User: Which surface does this nanobody cover on the large ribosomal subunit protein bL17 from Chloroflexota?

Target sequence: MRHRREGYKLGRDKEQREALYRGLMISLIEHRKIKTTITKCKAIQPYIESLITLGRIDNPHNRRMALSRLASKDAMRALFAFAPEQFKDRSSGYTRITKLGPRIGDGAEMAIIELL

Starting nanobody: QVQLVETGGGLVQPGGSLRLSCTASGFTFDGGYEYWVRQAPGKGLEWLSGIYIKEGQTSYARSVKGRFTISRDNAKNTLYLQMNSLQPDDTAVYFCVKDSDDDDSDHVPIYWGQGTQVTVSS

In silico complex, binder last:
Amino acid sequence: MRHRREGYKLGRDKEQREALYRGLMISLIEHRKIKTTITKCKAIQPYIESLITLGRIDNPHNRRMALSRLASKDAMRALFAFAPEQFKDRSSGYTRITKLGPRIGDGAEMAIIELL
Amino acid sequence: QVQLVETGGGLVQPGGSLRLSCTASGFTFDGGYEYWVRQAPGKGLEWLSGIYIKEGQTSYARSVKGRFTISRDNAKNTLYLQMNSLQPDDTAVYFCVKDSDDDDSDHVPIYWGQGTQVTVSS
């Protein structure tokens, strides 16, 4: 007999983690540069770069795919407002992470992630 | 409209000193962190120093600790970096960076200046 309760002992569950990452990506698209922990910067970097690759070519299919990933019409529209022009000459490396050292309080290692 | 403007860069001999200034305008809050970051030729960005505006606490990268001093004039809304004992490997474009004061946010927007060139050479 198998017992399937291991999920209740983990910290942030998958749904909460995905919502956090979407919020970070929406904010990065809106503000172009954000400060958060280095762990969160590294976690979202592959996803935001995939979104930018998608956003380089503005068509209805790509808009639907970006909207599906972002779950925000405003963030999707913002992505396509800048990405085709800003990243037309890049093949990779759409983002940069810069370490900022630990924050006051818990000492979490902070960083900037920015759209280039 | 947020704008940050760095001044005070230039050419200096090894062992010399410079003071950089960064004047901020268009901000709607007077809190959060301010930082100095540099980019040497052909290299990535390097964080140098930070200041928490509300409490005045400062931090420094190991590479500049003891040589550089971050400070702020709140009346002029101006951030400073006093750089002493400059060496050729301090040659870079220096940027000021400001975030909003949001103690509970998972993330904050940040703003960059245009940068000021510092060249340390004989």
């Amino acid at each position: 007999m198998r017992h399937r309760r291991e999920g209740y002992k983990l910290g942030r569950d998958k749904e909460q983690r995905e919502a956090l990452y979407r919020g970070l990506m929406i904010s990065l698209i809106e503000h172009r540069k954000i400060k958060t922990t280095i762990t969160k910067c590294k976690a979202i970097q592959p996803y935001i770069e995939s979104l930018i690759t998608l956003g380089r070519i503005d068509n209805p299919h790509n808009r639907r795919m970006a909207l599906s990933r972002l779950a925000s019409k405003d963030a999707m529209r913002a992505l396509f407002a800048f990405a085709p022009e800003q990243f037309k000459d890049r093949s990779s490396g759409y983002t940069r992470i810069t370490k900022l050292g630990p924050r006051i309080g818990d000492g979490a290692e902070m960083a900037i992630i920015e759209l280039l | 409209q947020v704008q940050l403007v760095e001044t005070g860069g230039g050419l200096v001999q090894p062992g010399g000193s410079l003071r950089l200034s960064c004047t901020a305008s268009g901000f709607t809050f007077d809190g959060g962190y301010e930082y100095w970051v540099r980019q040497a030729p052909g290299k990535g960005l390097e964080w140098l120093s930070g200041i928490y505006i509300k409490e005045g606490q400062t931090s420094y990268a190991r590479s500049v600790k003891g040589r550089f001093t971050i400070s702020r004039d709140n009346a002029k809304n101006t951030l400073y970096l006093q750089m002493n004992s400059l060496q050729p490997d301090d040659t870079a474009v220096y940027f000021c960076v400001k975030d909003s004061d949001d103690d509970d946010s998972d993330h904050v927007p940040i703003y960059w200046g245009q940068g000021t060139q510092v060249t340390v050479s004989s």

Advisor: It covers a patch of strands carrying the target's Lys33, Ile34, Lys35, Leu100 and Ile112, along with helical residues such as Leu24, Ser27 and His31 and a loop bearing Ile104. Numbering is sequential along each chain, not an antibody scheme. All structures and outcomes here are computed rather than measured, so real binding may differ.

User: If we swap the binder's Val108 to Arg, do we lose predicted affinity?

Advisor: Yes, predicted affinity falls. Val108 in CDR3 lies against the target's Lys35, and their backbones share a hydrogen bond. The variant has no reliable modelled position, but a long positive side chain probably sits poorly beside that lysine.

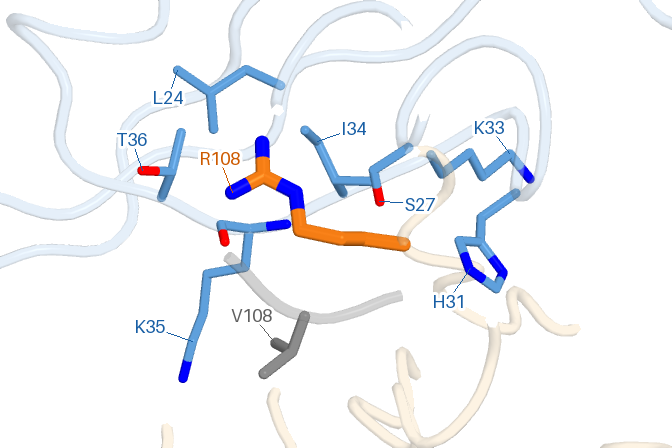
Val108 to Arg overlaid on the earlier pose, with the old side chain gray, the new one orange, and target residues including Ile34 and Lys35 blue. The close-ups each come from a single predicted structure, whose polar contacts are dashed; only those that persist from model to model count as bonds in the text.

User: Do Tyr33 to Phe, Tyr52 to Leu and Asp99 to Ile together enhance predicted affinity over the parent sequence, our best so far?

Advisor: No, it is predicted to diminish. In the parent, Tyr33 in CDR1 only grazes the target, Tyr52 in CDR2 rests on target Ile104, and Asp99 in CDR3 forms a salt bridge with target Lys35. Losing that charge pair may matter, but the new pose is uncertain and no swap is isolated.

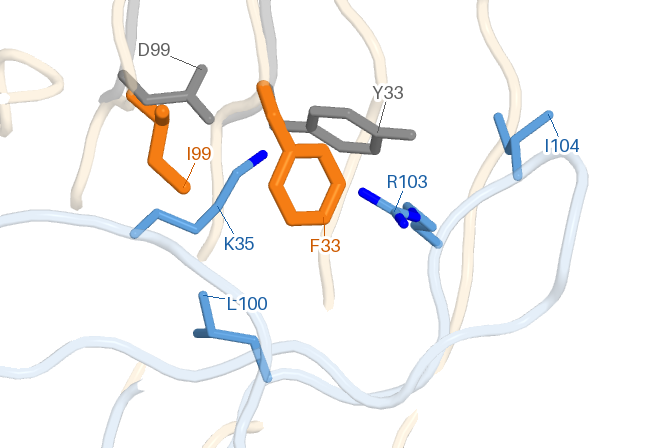
Tyr33 to Phe and Asp99 to Ile overlaid on the earlier pose, near target Lys35, Arg103 and Ile104.

User: Is the Val108 to Glu variant modelled as a stronger binder or a weaker one?

Advisor: A weaker one, in the prediction, with no dependable pose. Since both charges fare worse beside target Lys35, this position probably suits a compact side chain that, like valine, favors extended backbone pairing.

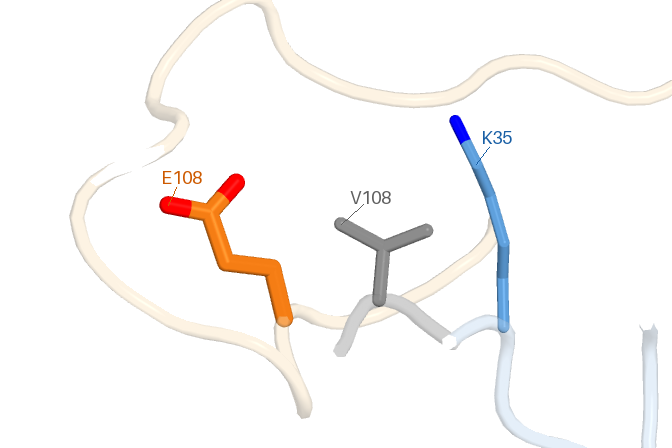
Val108 to Glu beside target Lys35.

User: If we make Asp99 to Lys, Val108 to Phe and Pro109 to Leu, is affinity expected to drop?

Advisor: Yes, it is expected to fall. The first two positions originally meet target Lys35, and Pro109 touches target His31. The variant cannot be placed with confidence. Turning a salt bridge into repulsion is a plausible cause, though any of the swaps could contribute.

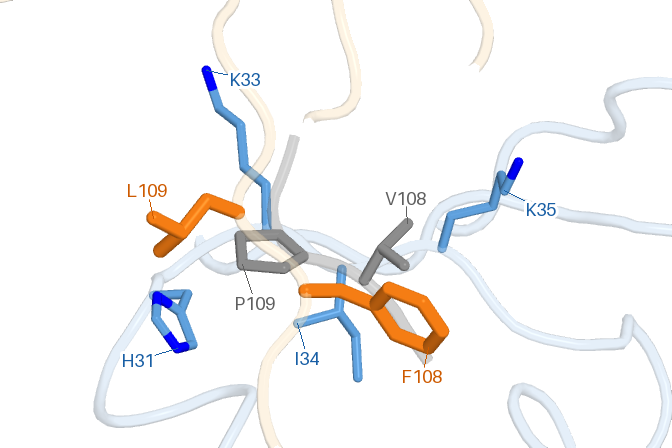
Val108 to Phe and Pro109 to Leu overlaid on the earlier pose, near target His31 and Lys35.

User: Does Tyr35 to Met enhance computed affinity?

Advisor: No, computed affinity diminishes. The binder's Tyr35, in CDR1, lies against the target's Lys35 and Leu100 and hydrogen-bonds to that lysine. Methionine's contacts are unresolved, but it lacks both ring and hydroxyl, which may explain the loss.

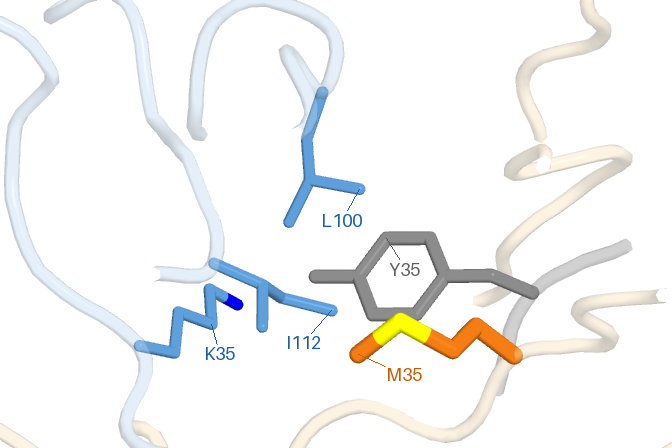
Tyr35 to Met with target Lys35, Leu100 and Ile112.

User: Which better describes Tyr33 to Lys, stronger or weaker predicted binding?

Advisor: Weaker predicted binding. Tyr33 only brushes the target's Lys35, Arg103 and Ile104, and the variant's pose is unclear, so contacts explain little. Another positive charge may be unwelcome there.

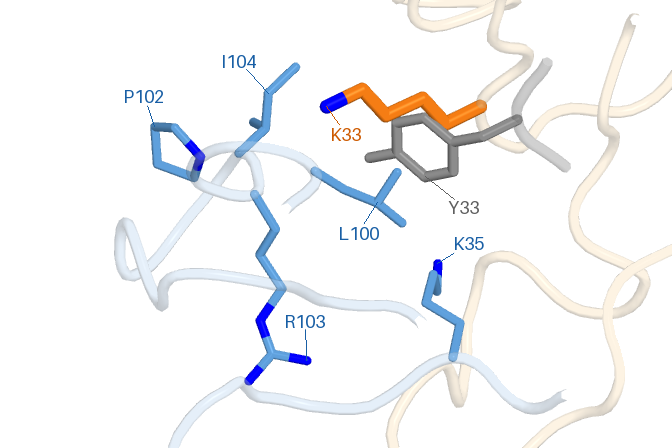
Tyr33 to Lys with target Lys35, Arg103 and Ile104.

User: Do we lose modelled affinity with Tyr52 to Ile, Gln57 to Phe and Asp99 to Tyr?

Advisor: Yes, modelled affinity falls. In the parent, Tyr52 and Gln57 of CDR2 both lean on target Ile104. No trustworthy pose emerges for the variant. It gives up the salt bridge to target Lys35, but that effect cannot be separated from the CDR2 swaps.

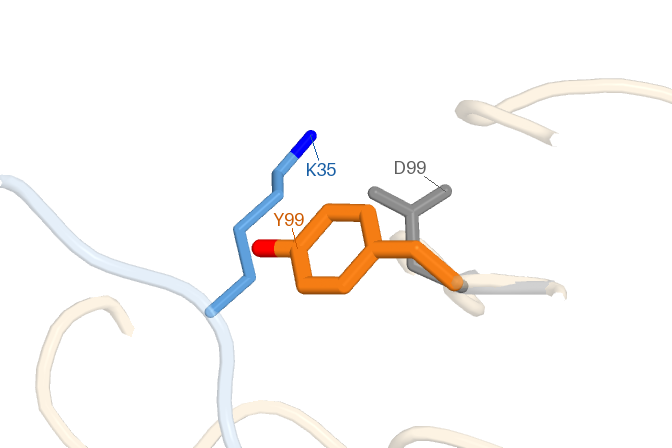
Asp99 to Tyr overlaid on the earlier pose, beside target Lys35.

User: Is Asp106 to Ser predicted to enhance affinity?

Advisor: No, predicted affinity is diminished. Asp106 in CDR3 touches the target's Leu20, hydrogen-bonds with its Thr36 through backbone, and pairs with its Lys40. Serine's placement is uncertain, but it cannot supply that salt bridge, which is the likely cost.

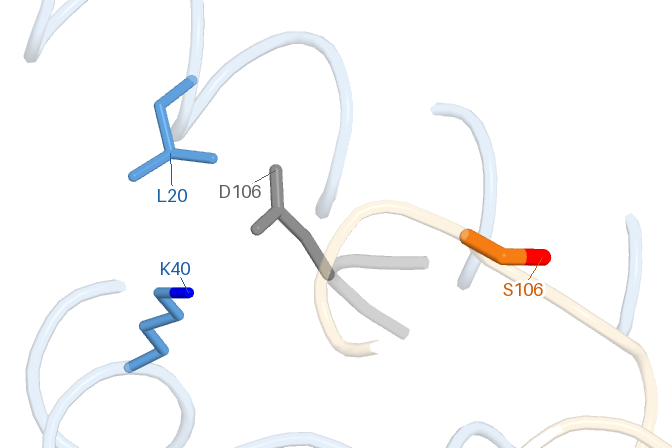
Asp106 to Ser overlaid on the earlier pose, near target Leu20 and Lys40.

User: Should we expect Ile110 to Tyr to bind more strongly or more weakly?

Advisor: More weakly, by the prediction. Ile110 in CDR3 nestles against the target's Lys33 and Ile112. Tyrosine may be too bulky there, though there is no firm pose to confirm it.

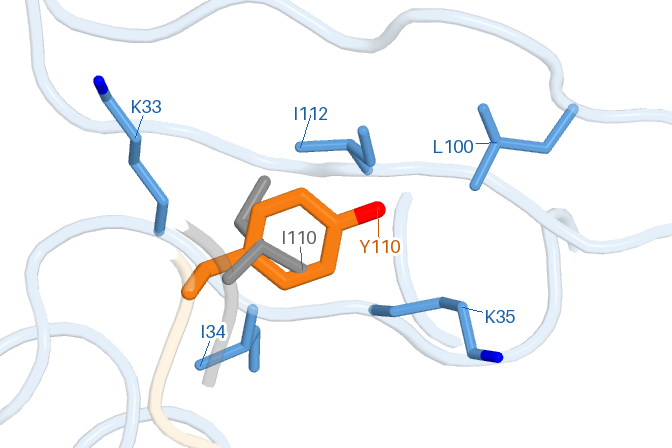
Ile110 to Tyr overlaid on the earlier pose, near target Lys33, Lys35 and Ile112.

User: Do Ser105 to Pro, Pro109 to Leu and Ile110 to Val cost predicted affinity?

Advisor: Yes, it is predicted to fall. Ser105 in CDR3 has no lasting target contact, while the other two cover target His31, Lys33 and Ile112. Valine might fill its space less well, but the pose is unreliable and the swaps are confounded.

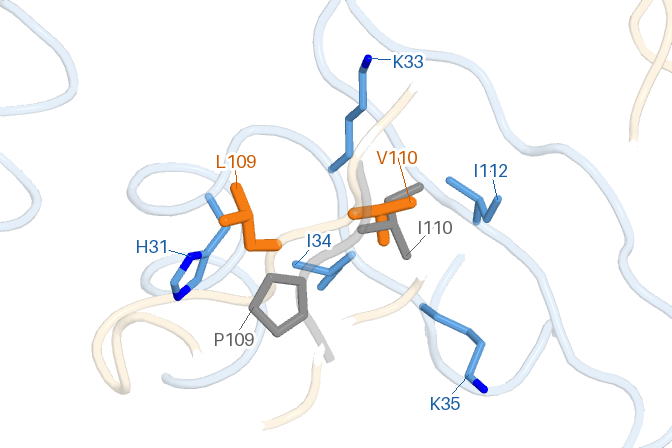
Ile110 to Val and Pro109 to Leu overlaid on the earlier pose, near target His31, Lys33 and Ile112.

User: Does Ile110 to Leu enhance computed affinity over the parent sequence?

Advisor: Yes, computed affinity is greatly enhanced, and this variant replaces the starting design as the parent sequence. Leucine keeps the contact with target Ile112 and lies against target Lys35 instead of Lys33. It matches isoleucine in size but branches farther from the backbone, which may fit better against the lysine's hydrocarbon stem.

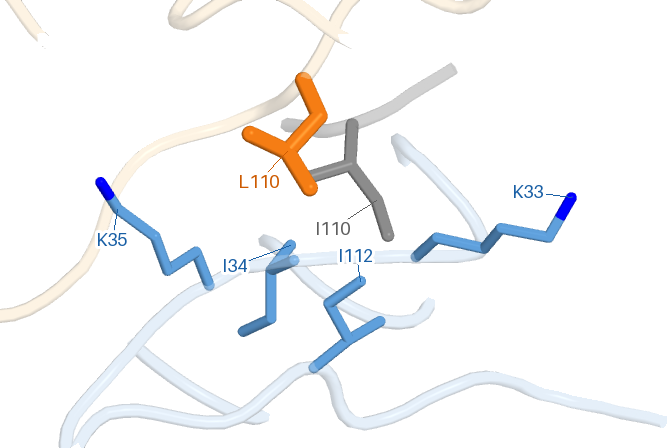
Ile110 to Leu with target Lys33, Lys35 and Ile112.

User: Is His107 to Tyr a stronger or weaker predicted binder than that parent?

Advisor: A stronger predicted binder, so the swap is carried forward. Both residues at this CDR3 position contact the target's Leu24, Ser27 and Ile34 and hydrogen-bond to that serine. The larger ring probably covers this mostly nonpolar patch better. Elsewhere, binder Tyr33 loses its packing against target Arg103.

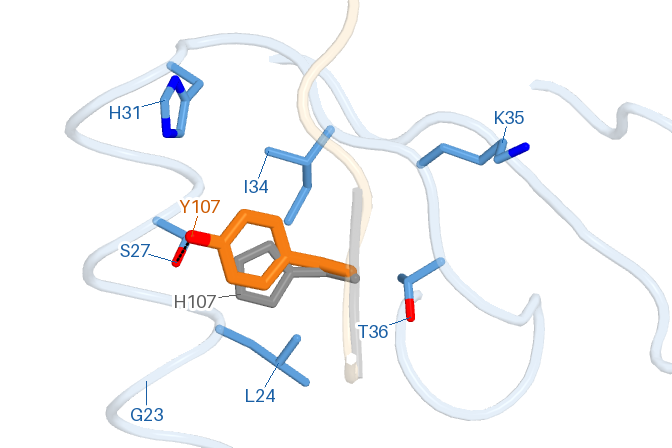
His107 to Tyr with target Leu24, Ser27 and Ile34.

User: If we swap Asp102 to Tyr, do we lose modelled affinity?

Advisor: Yes, modelled affinity falls sharply. Neither residue at this CDR3 position touches the target consistently, so contacts do not explain it. Aspartate might support the loop's shape or complement the target's positive charge from a distance.

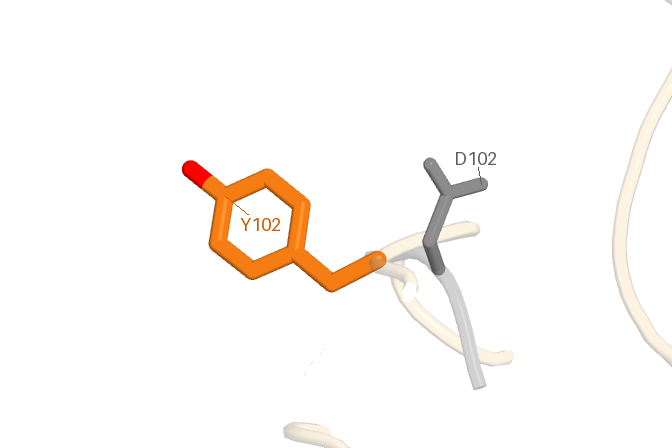
Asp102 to Tyr, with no target residue close enough to draw.

User: Does Tyr107 to Ser show enhanced affinity in the prediction?

Advisor: No, predicted affinity is greatly diminished. Serine keeps the hydrogen bond to target Ser27 and the contact with Ile34, but no longer packs against Leu24 or Ser27. Binder Tyr33 regains target Arg103 without making up the loss. This suggests that the ring's coverage matters and the hydrogen bond alone is insufficient.

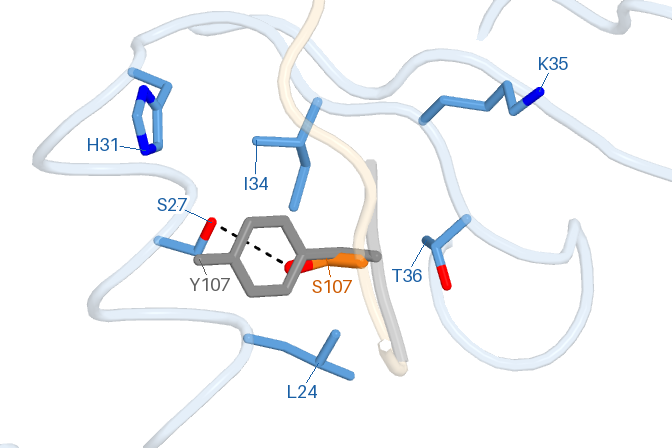
Tyr107 to Ser with target Leu24, Ser27 and Ile34.

User: With Asp102 to Tyr, Ser105 to Pro and Leu110 to Val, is computed binding stronger or weaker?

Advisor: Computed binding is far weaker, and the pose is unsettled. Valine may fall short of target Lys35 and Ile112, which leucine reaches. However, Asp102 to Tyr is very costly alone, so the other swaps need not be responsible.

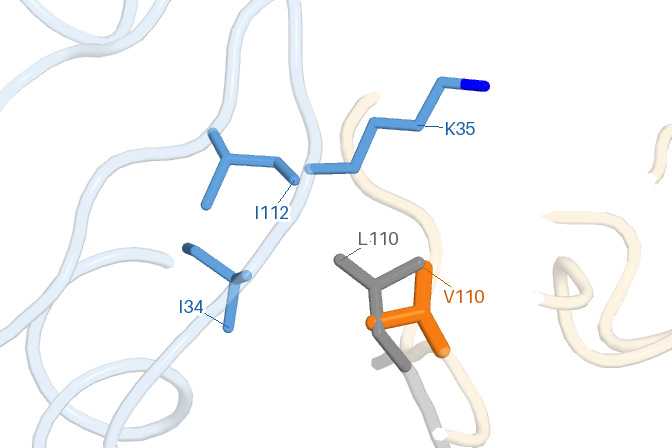
Leu110 to Val with target Ile34, Lys35 and Ile112.

User: Do we lose predicted affinity with Tyr52 to His?

Advisor: No, predicted affinity is about the same, and the parent sequence keeps tyrosine. Histidine also rests on target Ile104, suggesting that either ring serves. Binder Glu55 gains contact with that isoleucine, and binder Tyr33 with target Arg103, without a clear net benefit.

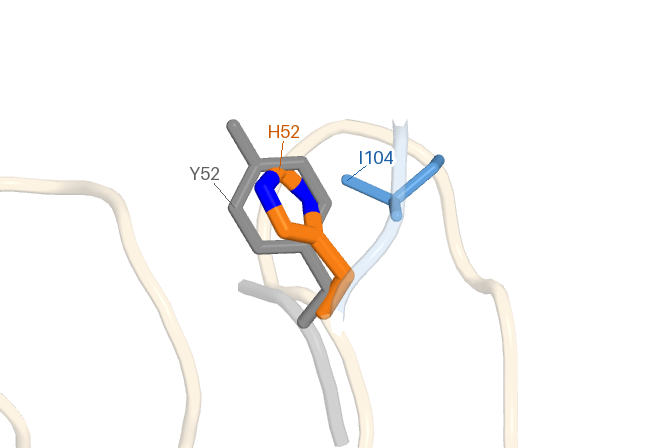
Tyr52 to His beside target Ile104.

User: Do Glu55 to Thr, Ser105 to Pro and Pro109 to Ile enhance expected affinity?

Advisor: Yes, expected affinity is enhanced, and all three are kept. Positions 55, in CDR2, and 105 have no persistent contacts in the parent, whereas Thr55 skims target Ile104 and Pro105 skims target Lys40. Ile109 sits against target His31, as proline does. Better packing there or a stiffer loop at 105 could help, but no single swap can be credited.

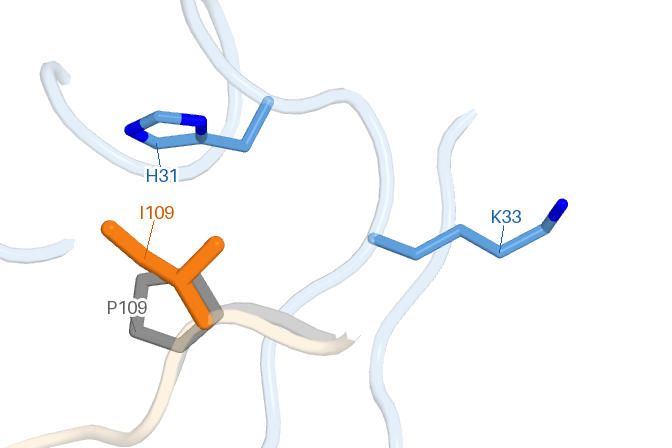
Pro109 to Ile with target His31 and Lys33.

User: Which design comes out best overall?

Advisor: The one combining Glu55 to Thr, Ser105 to Pro, His107 to Tyr, Pro109 to Ile and Ile110 to Leu. It is predicted to bind far better than the start, with a confidently modelled interface.

Final sequence: QVQLVETGGGLVQPGGSLRLSCTASGFTFDGGYEYWVRQAPGKGLEWLSGIYIKTGQTSYARSVKGRFTISRDNAKNTLYLQMNSLQPDDTAVYFCVKDSDDDDPDYVILYWGQGTQVTVSS

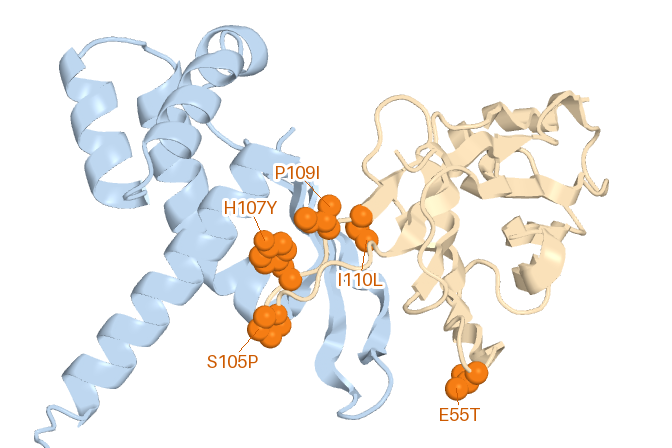
The whole final complex, with the target pale blue, the binder pale orange, and side chains that differ from the start as orange spheres.

User: What does this target want from a binder?

Advisor: The predictions favor surrounding the target's Lys35 with a hydrogen-bonding tyrosine at binder position 35, an aspartate at 99, a compact valine at 108 and a leucine at 110 that also reaches target Ile112. They favor a large aromatic at 107 over target Leu24, Ser27 and Ile34, where the final model retains the packing without the hydrogen bond. Aspartate is preferred at 106, facing target Lys40, and at 102, despite its lack of steady contact. Tyrosine or histidine serves at 52, while Thr55, Pro105 and Ile109 are supported only as a group.

They disfavor either charge at 108, lysine at 33, methionine at 35, serine at 106 or 107, and tyrosine at 102 or 110. Replacing Asp99 also looks risky, although that evidence comes only from combined swaps.